The starting design was a 119-residue nanobody, modelled against a SAP domain-containing protein from Attini ants, possibly just one domain of it. Every structure and binding effect described here was calculated, and none was measured.

Target sequence: METLGQIGPVADKIRTSSRPAVYALYRLIFEKEGDRTSRRQLRGFRGFDFNDASDEYGGKLEYAAVFSIGDLTSMCNILGLDYTGSKEELRQRIIRALMNIGT

Starting nanobody: EVQLVESGGGLVQPGGSLRLSCAASGFNFKYRGISWVRQAPGKGLEWVSYITGNGGIINYADSVKGRFTISRDNSKNTLYLQMNSLRAEDTASYYCARGPGDLSYLSVWGQGTLVTVSS

Folding the sequences together gives this model.
């Protein structure tokens, strides 16, 4: 399975993006506060192993409501995703992309 | 059915301590963040604290920081609120509710437990 760090453009954005942007993505994925290891842990992330019918997806989607549209936009920029649309659209787009890394 | 049931409320003097519990059933507790919310008599709802499903992120309202501690035991499907240095303004019905600290995202509510802080 691919990691985020194996996708060249994503790896570049993880390296060059600001700490607030990187830490927002880190908090979404790992549900932990960011630190000096966050970029390394992001590069090693292999994707969520749940699907959009699961309780885990529902829980992740619910948690994503804590992020501002600015944070969600920053996550999309790191992940190479379309960052237009409503807050709800951005939340779903990000989580689904993280379920299907490399596709 | 999805349920949250609070317990541990009561009468306590200012400066005292109290521990609230919230028992969860009917859903996968470890995948859901849970909030404590309170409502003082005659007032609106005030979010108090939030903990993620894995316990990795914890947030508090400024009014309770340093005095209240949220925790969870996922093996017992139970959420806790340790309340120390209680003040008269902490008098409220305390609810646990599924979801993050934006009240609009809270979905499953308990019945509440009354905490009265009085001399």
């Amino acid at each position: 399975m691919e990691t985020l760090g194996q996708i060249g453009p994503v790896a570049d954005k993880i390296r060059t993006s600001s700490r607030p942007a990187v830490y927002a993505l880190y908090r979404l994925i790992f549900e932990k506060e960011g630190d000096r290891t966050s970029r390394r842990q992001l590069r090693g992330f292999r994707g969520f192993d749940f699907n959009d019918a699961s309780d885990e997806y529902g829980g992740k989607l619910e948690y994503a409501a804590v992020f501002s549209i600015g944070d969600l936009t920053s996550m999309c920029n790191i992940l190479g995703l379309d960052y237009t649309g409503s807050k709800e659209e951005l939340r779903q787009r990000i989580i689904r992309a993280l379920m299907n890394i490399g596709t | 059915e999805v349920q949250l049931v609070e317990s541990g409320g009561g009468l306590v003097q200012p400066g005292g301590s109290l521990r609230l519990s919230c028992a969860a059933s009917g859903f996968n507790f470890k995948y859901r963040g849970i909030s404590w919310v309170r409502q003082a008599p005659g007032k609106g709802l005030e979010w108090v604290s939030y903990i993620t499903g894995n316990g990795g992120i914890i947030n508090y309202a400024d009014s309770v920081k340093g005095r209240f501690t949220i925790s969870r035991d996922n093996s017992k499907n139970t959420l806790y609120l340790q309340m120390n240095s209680l003040r008269a303004e902490d008098t409220a019905s305390y609810y646990c509710a599924r979801g993050p600290g934006d009240l609009s995202y809270l979905s499953v509510w308990g019945q509440g437990t009354l905490v009265t802080v009085s001399s």

Numbering runs sequentially along each chain, without an antibody scheme. The nanobody sat on an acidic helical stretch of the target, from Asp55 to Val66, and on a neighbouring helix end and loop, from Arg27 to Glu33. CDR1 met the first part of the acidic stretch, CDR3 lay near Glu62, Ala65 and Val66, and CDR2 reached the loop and Tyr63. Each design was compared with the baseline, the best sequence up to that point.

## Design 1: Tyr31Lys and Tyr105Phe

Tyr31 in CDR1 rested against the target's Glu56, and Tyr105 in CDR3 against its Ala65. With both mutated, predicted affinity decreased sharply. The new side chains kept the same partners, so the contacts did not explain the loss, and neither mutation could be singled out.

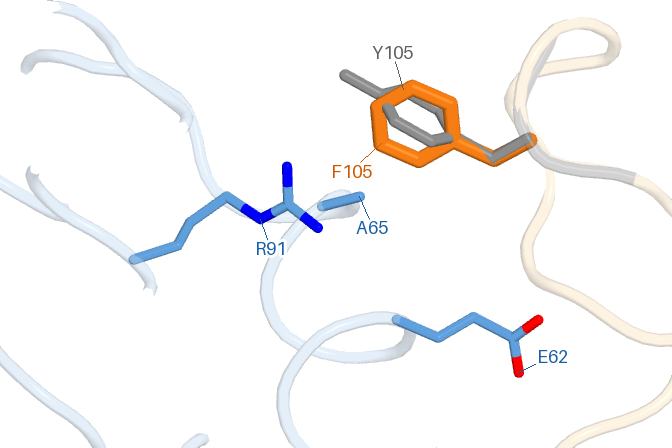
Tyr105Phe near target Glu62, Ala65 and Arg91, with the old side chain gray, the new one orange and target residues blue. Dashes in these pictures mark polar contacts in a single prediction; only those that persist from model to model count as bonds in the text.

## Design 2: Asn28Asp, Gly56Glu and Gly101Tyr

Asn28 in CDR1 only grazed the target's Asp55, Gly56 in CDR2 skimmed its Glu31–Glu33 loop, and Gly101 in CDR3 had no lasting partner. The calculation was indifferent to this trio, and the baseline stood. Asp28 made a backbone hydrogen bond to Asp55, the binder's new Glu56 leaned on target Lys32, and Tyr101 reached Val66. The added contacts brought no net benefit.

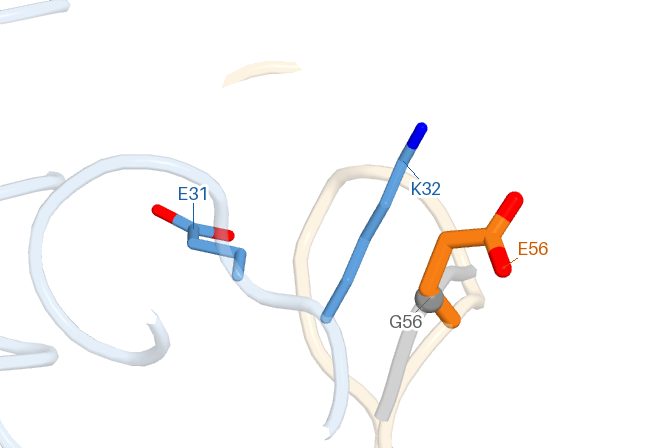
Gly56Glu beside target Glu31 and Lys32.

## Design 3: Gly101Tyr

The binder's Gly101, which made no regular contact, was now mutated alone. This was predicted to be harmless but no help, and was not kept. The ring again met target Val66, perhaps gaining only enough to offset the loss of glycine's backbone freedom.

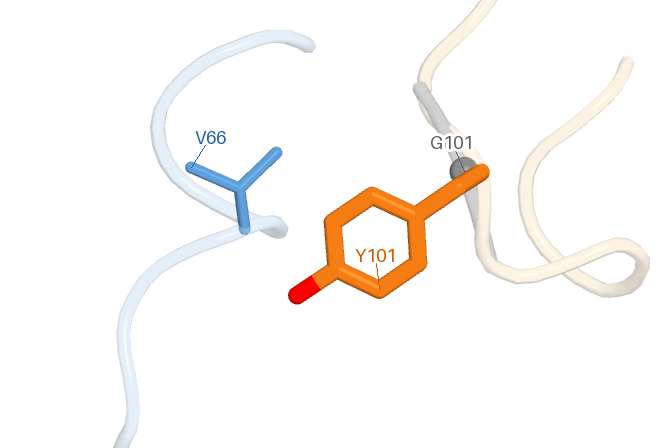
Gly101Tyr next to target Val66.

## Design 4: Asn28Asp, Arg32Trp and Gly56Glu

The mutations at the lightly engaged Asn28 and Gly56 returned, joined by one at CDR1's Arg32, which lay over target Gly58 and Gly59 and formed a salt bridge with Glu62. This design outperformed the baseline in silico and replaced it.

Trp32 covered both glycines, touched Glu62 and Asp55, and hydrogen-bonded to Asp55. Glycines leave a helix surface open to a flat ring, and the indole NH can donate to a carboxylate. Asp28 and the binder's Glu56 sat as in design 2, where no gain appeared, so tryptophan was the likeliest contributor.

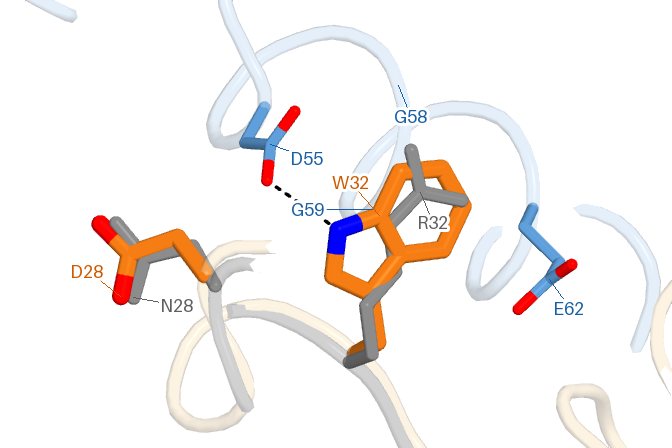
Arg32Trp and Asn28Asp with target Asp55, Gly58, Gly59 and Glu62.

## Design 5: Asp28Thr

The binder's Asp28 lay against target Asp55, hydrogen-bonding through the backbone. With threonine there, predicted affinity increased, and the mutation joined the baseline. Thr28 kept the backbone bond and added a side-chain bond to Asp55. Its hydroxyl probably supplied a well-placed donor, which a charged aspartate cannot offer.

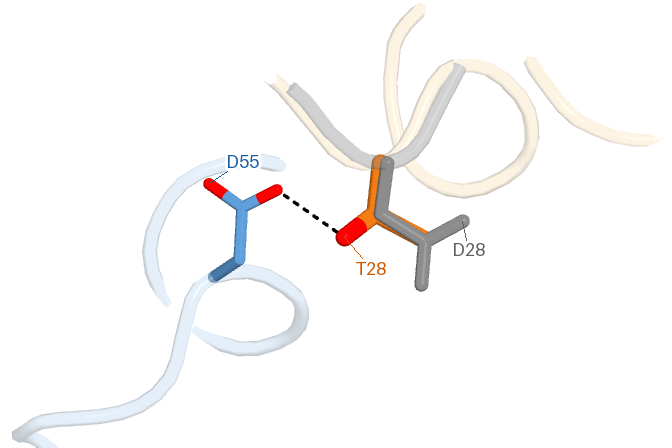
Asp28Thr facing target Asp55.

## Design 6: Trp32Arg

This reversion removed the indole that spanned target Asp55, Gly58, Gly59 and Glu62. It was predicted to bind worse, and Trp32 stayed.

Arg32 regained its salt bridge with Glu62, and the binder's Arg98 formed one too. However, the bond from position 32 to Asp55 disappeared, and Gly99, Pro100 and Ser107 in CDR3 all lost contact with Glu62. Exposed salt bridges were apparently worth less than the ring's fit and the CDR3 arrangement that accompanied it.

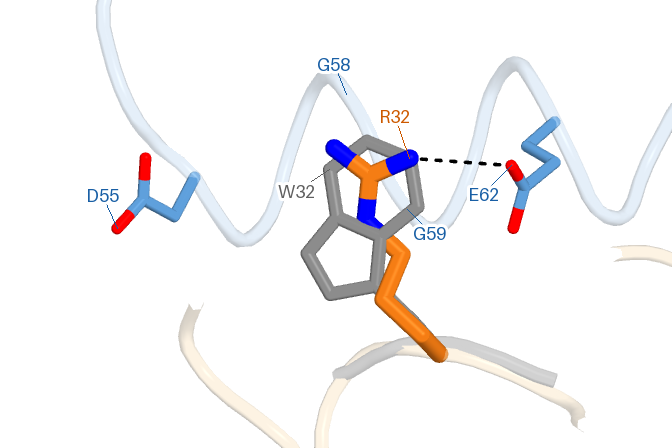
Trp32Arg with target Asp55, Gly58, Gly59 and Glu62.

## Design 7: Ile57Val and Tyr105Phe

Ile57 in CDR2 nestled against target Arg27, Glu31 and Lys32, while Tyr105 touched Ala65. The calculation strongly disfavored the pair, which was dropped. Val57 reached only Lys32, Phe105 still met Ala65, and the binder's Ser107 lost its bond to Glu62. Valine may have been too short, but Tyr105Phe had also been part of design 1 and could have shared the blame.

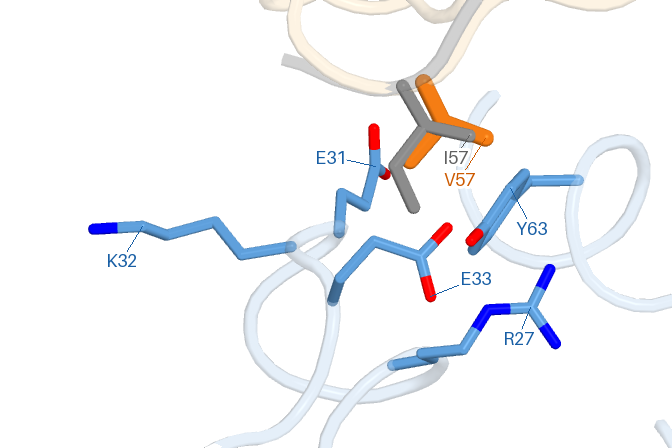
Ile57Val among target Arg27, Glu31, Lys32, Glu33 and Tyr63.

## Design 8: Asn54Ser

Asn54 in CDR2 hydrogen-bonded to the target backbone at Phe30 and Glu31. Serine was predicted to be very harmful and was not adopted. It merely brushed Glu31, and the Ser107 bond to target Glu62 also went. Asparagine's amide probably reached backbone groups at the helix end that the shorter serine could not.

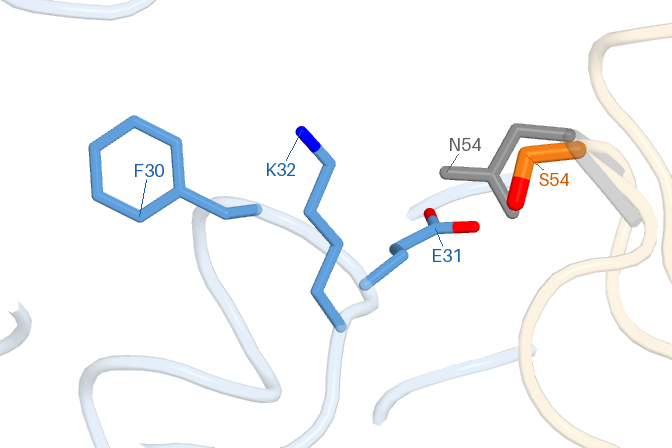
Asn54Ser beside target Phe30, Glu31 and Lys32.

## Design 9: Gly53Val, Gly99His and Pro100Leu

Gly53 in CDR2 lay at the edge of target Glu31. In CDR3, Gly99 made a backbone hydrogen bond to Glu62, and Pro100 sat against Glu62 and Val66. The triple mutant underperformed badly in silico, leaving the baseline unchanged. It could not be placed reliably on the target, so its contacts were unknown. Replacing two glycines and a proline may have reshaped the loops or crowded the interface.

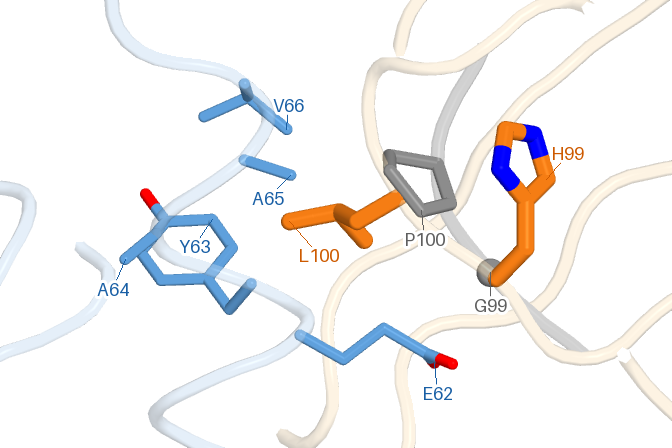
Pro100Leu and Gly99His, laid onto the earlier design's pose, with target Glu62, Tyr63, Ala64, Ala65 and Val66.

## Design 10: Tyr50Trp

Tyr50 in CDR2 made only glancing contact with target Tyr63. Predicted affinity was essentially unchanged by tryptophan, so tyrosine remained. The larger ring lay against Tyr63 and Val66, but as in design 3, extra aromatic contact around Val66 earned nothing.

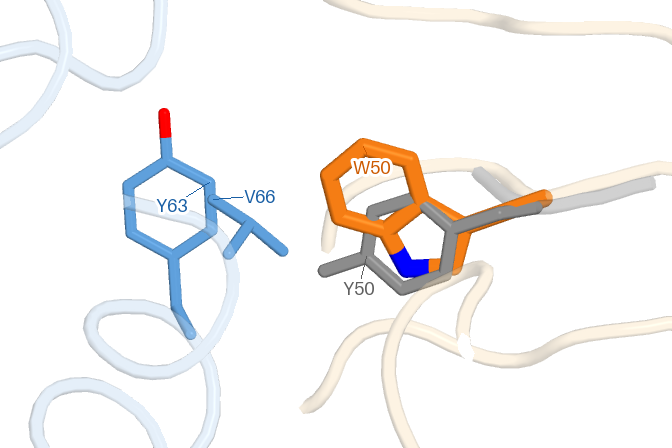
Tyr50Trp against target Tyr63 and Val66.

## Design 11: Tyr31His and Gly99Arg

In the baseline, Tyr31 covered target Asp55 and Glu56, and Gly99 bonded to Glu62 through the backbone. This combination was predicted to bind far worse and was discarded.

His31 hydrogen-bonded to Asp55 and still touched the target's Glu56, while Arg99 scarcely reached Glu62. The binder's Tyr50 settled against Tyr63, but Thr28 lost a bond to Asp55, Tyr105 left Ala65, and Ser107 released Glu62. Such scattered changes suggested a shifted pose, which either mutation could have caused.

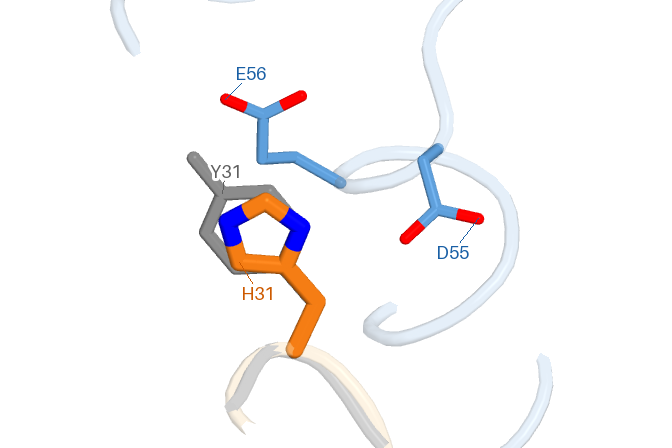
Tyr31His with target Asp55 and Glu56.

## Design 12: Thr28Asp, Tyr31Lys and Gly53Ser

Thr28 was hydrogen-bonded to target Asp55, Tyr31 rested on Asp55 and Glu56, and Gly53 just reached Glu31. Predicted affinity fell steeply, and the baseline held. No dependable binding arrangement emerged. Undoing design 5 probably cost something, but the other mutations' shares could not be separated.

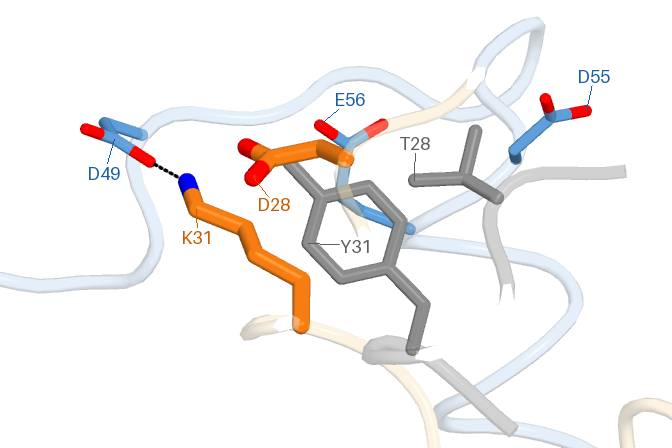
Tyr31Lys and Thr28Asp near target Asp49, Asp55 and Glu56.

## Design 13: Trp32Arg, Thr52Ser and Ile57Thr

Trp32 spanned the target's glycine patch, Thr52 in CDR2 touched Tyr63, and Ile57 lay against Arg27, Glu31 and Lys32. The set was heavily disfavored by the calculation and was not carried forward.

Arg32 again paired with Glu62, Ser52 stayed on Tyr63, and Thr57 gave up isoleucine's partners to hydrogen-bond with Tyr63. The binder's Asn54 lost its bond to Phe30, and Gly99 and Ser107 lost theirs to Glu62. The drop exceeded that for Trp32Arg alone, suggesting that the smaller CDR2 side chains added to the damage.

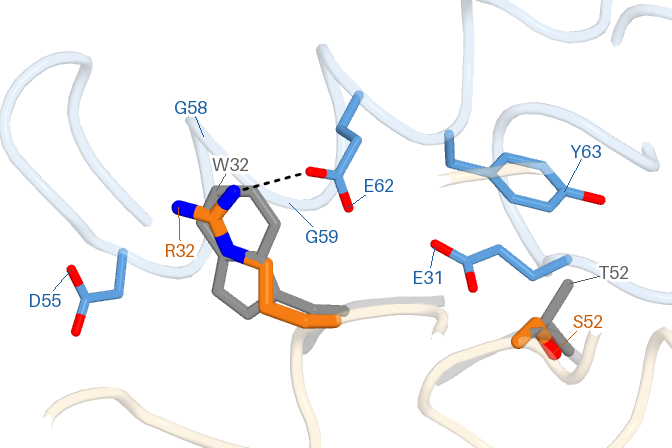
Trp32Arg and Thr52Ser with target Glu31, Asp55, Gly58, Gly59, Glu62 and Tyr63.

## Design 14: Ser107Ala

Ser107 in CDR3 hydrogen-bonded to target Glu62. Removing its hydroxyl was predicted to be harmless, though without a gain the baseline kept serine. Ala107 had no persistent partner. The bond therefore seemed dispensable, and its loss in earlier designs was probably a symptom of other changes.

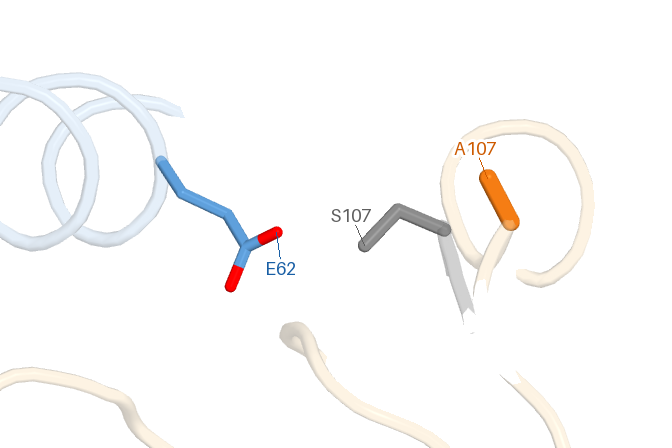
Ser107Ala near target Glu62.

## Design 15: Ile34Met and Tyr105Asp

Ile34 in CDR1 had no regular contact with the target, and Tyr105 leaned on its Ala65. The calculation favored this pair, and it became the baseline.

Met34 stayed out of the interface, Asp105 still touched Ala65, and Gly99 lost its backbone bond to Glu62, so the contacts did not account for the gain. Aspartate might have suited nearby positive charge on the target, or methionine might have adjusted the nanobody's core, but neither was tested alone.

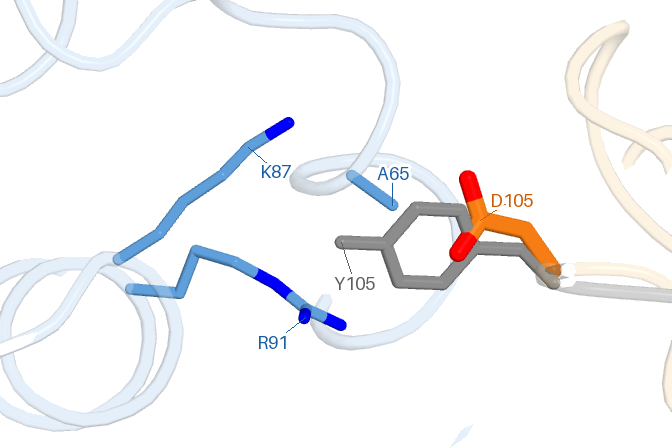
Tyr105Asp with target Ala65, Lys87 and Arg91.

## Design 16: Asn54Ser

In the new baseline, Asn54 still bonded to the backbone of target Phe30 and Glu31. The serine variant was predicted to bind worse, less drastically than in design 8, and was set aside. Ser54 again hardly reached Glu31. The binder's Gly99 recovered its bond to Glu62, which apparently could not make up for the missing amide.

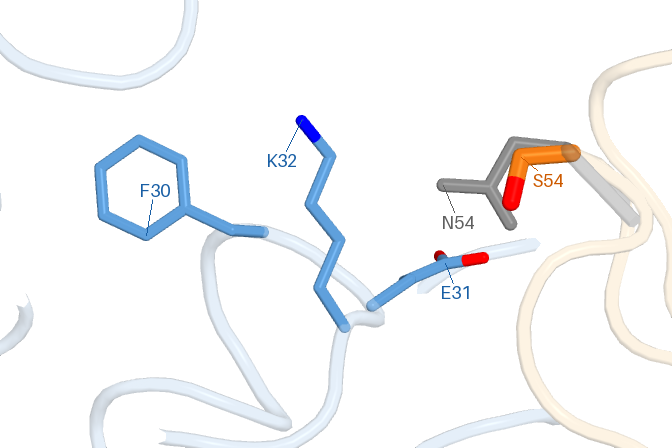
Asn54Ser with target Phe30, Glu31 and Lys32.

## The resulting nanobody

Design 15 was the best overall, with a confidently modelled interface and a much higher predicted affinity than the start. It carried Asn28Thr, Arg32Trp, Ile34Met, Gly56Glu and Tyr105Asp.

Final sequence: EVQLVESGGGLVQPGGSLRLSCAASGFTFKYWGMSWVRQAPGKGLEWVSYITGNGEIINYADSVKGRFTISRDNSKNTLYLQMNSLRAEDTASYYCARGPGDLSDLSVWGQGTLVTVSS

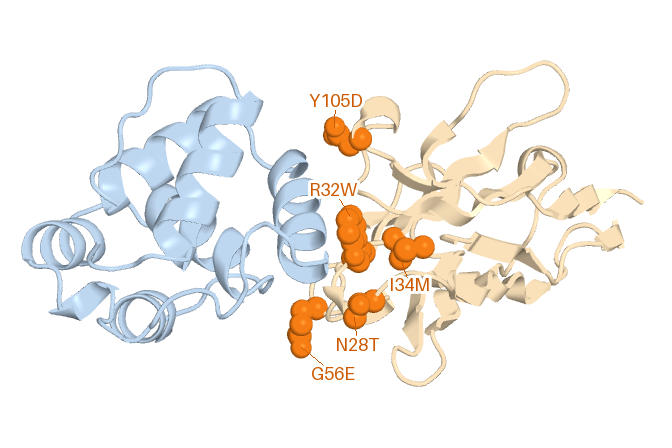
The whole final complex, with the target pale blue, the binder pale orange and the side chains that differ from the start as orange spheres.

## What this target wants

The predictions favored neutral hydrogen-bond donors and a close fit over positive charge against the acidic helix. The clearest preferences were threonine at binder position 28 for target Asp55, tryptophan at 32 to cover Gly58 and Gly59 while bonding to Asp55, and asparagine at 54 to reach the backbone of Phe30 and Glu31. Arginine at 32, serine at 54 and aspartate in place of Thr28 were each disfavored in isolation.

On weaker evidence from combined mutations, the predictions favored keeping the binder's aromatic Tyr31 over target Asp55 and Glu56, its hydrophobic Ile57 against Arg27, Glu31 and Lys32, and Thr52, Gly53, Gly99 and Pro100 unchanged. At binder position 105, aspartate appeared in the best design, alongside Met34, while phenylalanine appeared only in strongly disfavored ones. Larger rings at 50 or 101 and the hydroxyl at 107 made little predicted difference, so an added contact did not by itself make a better design.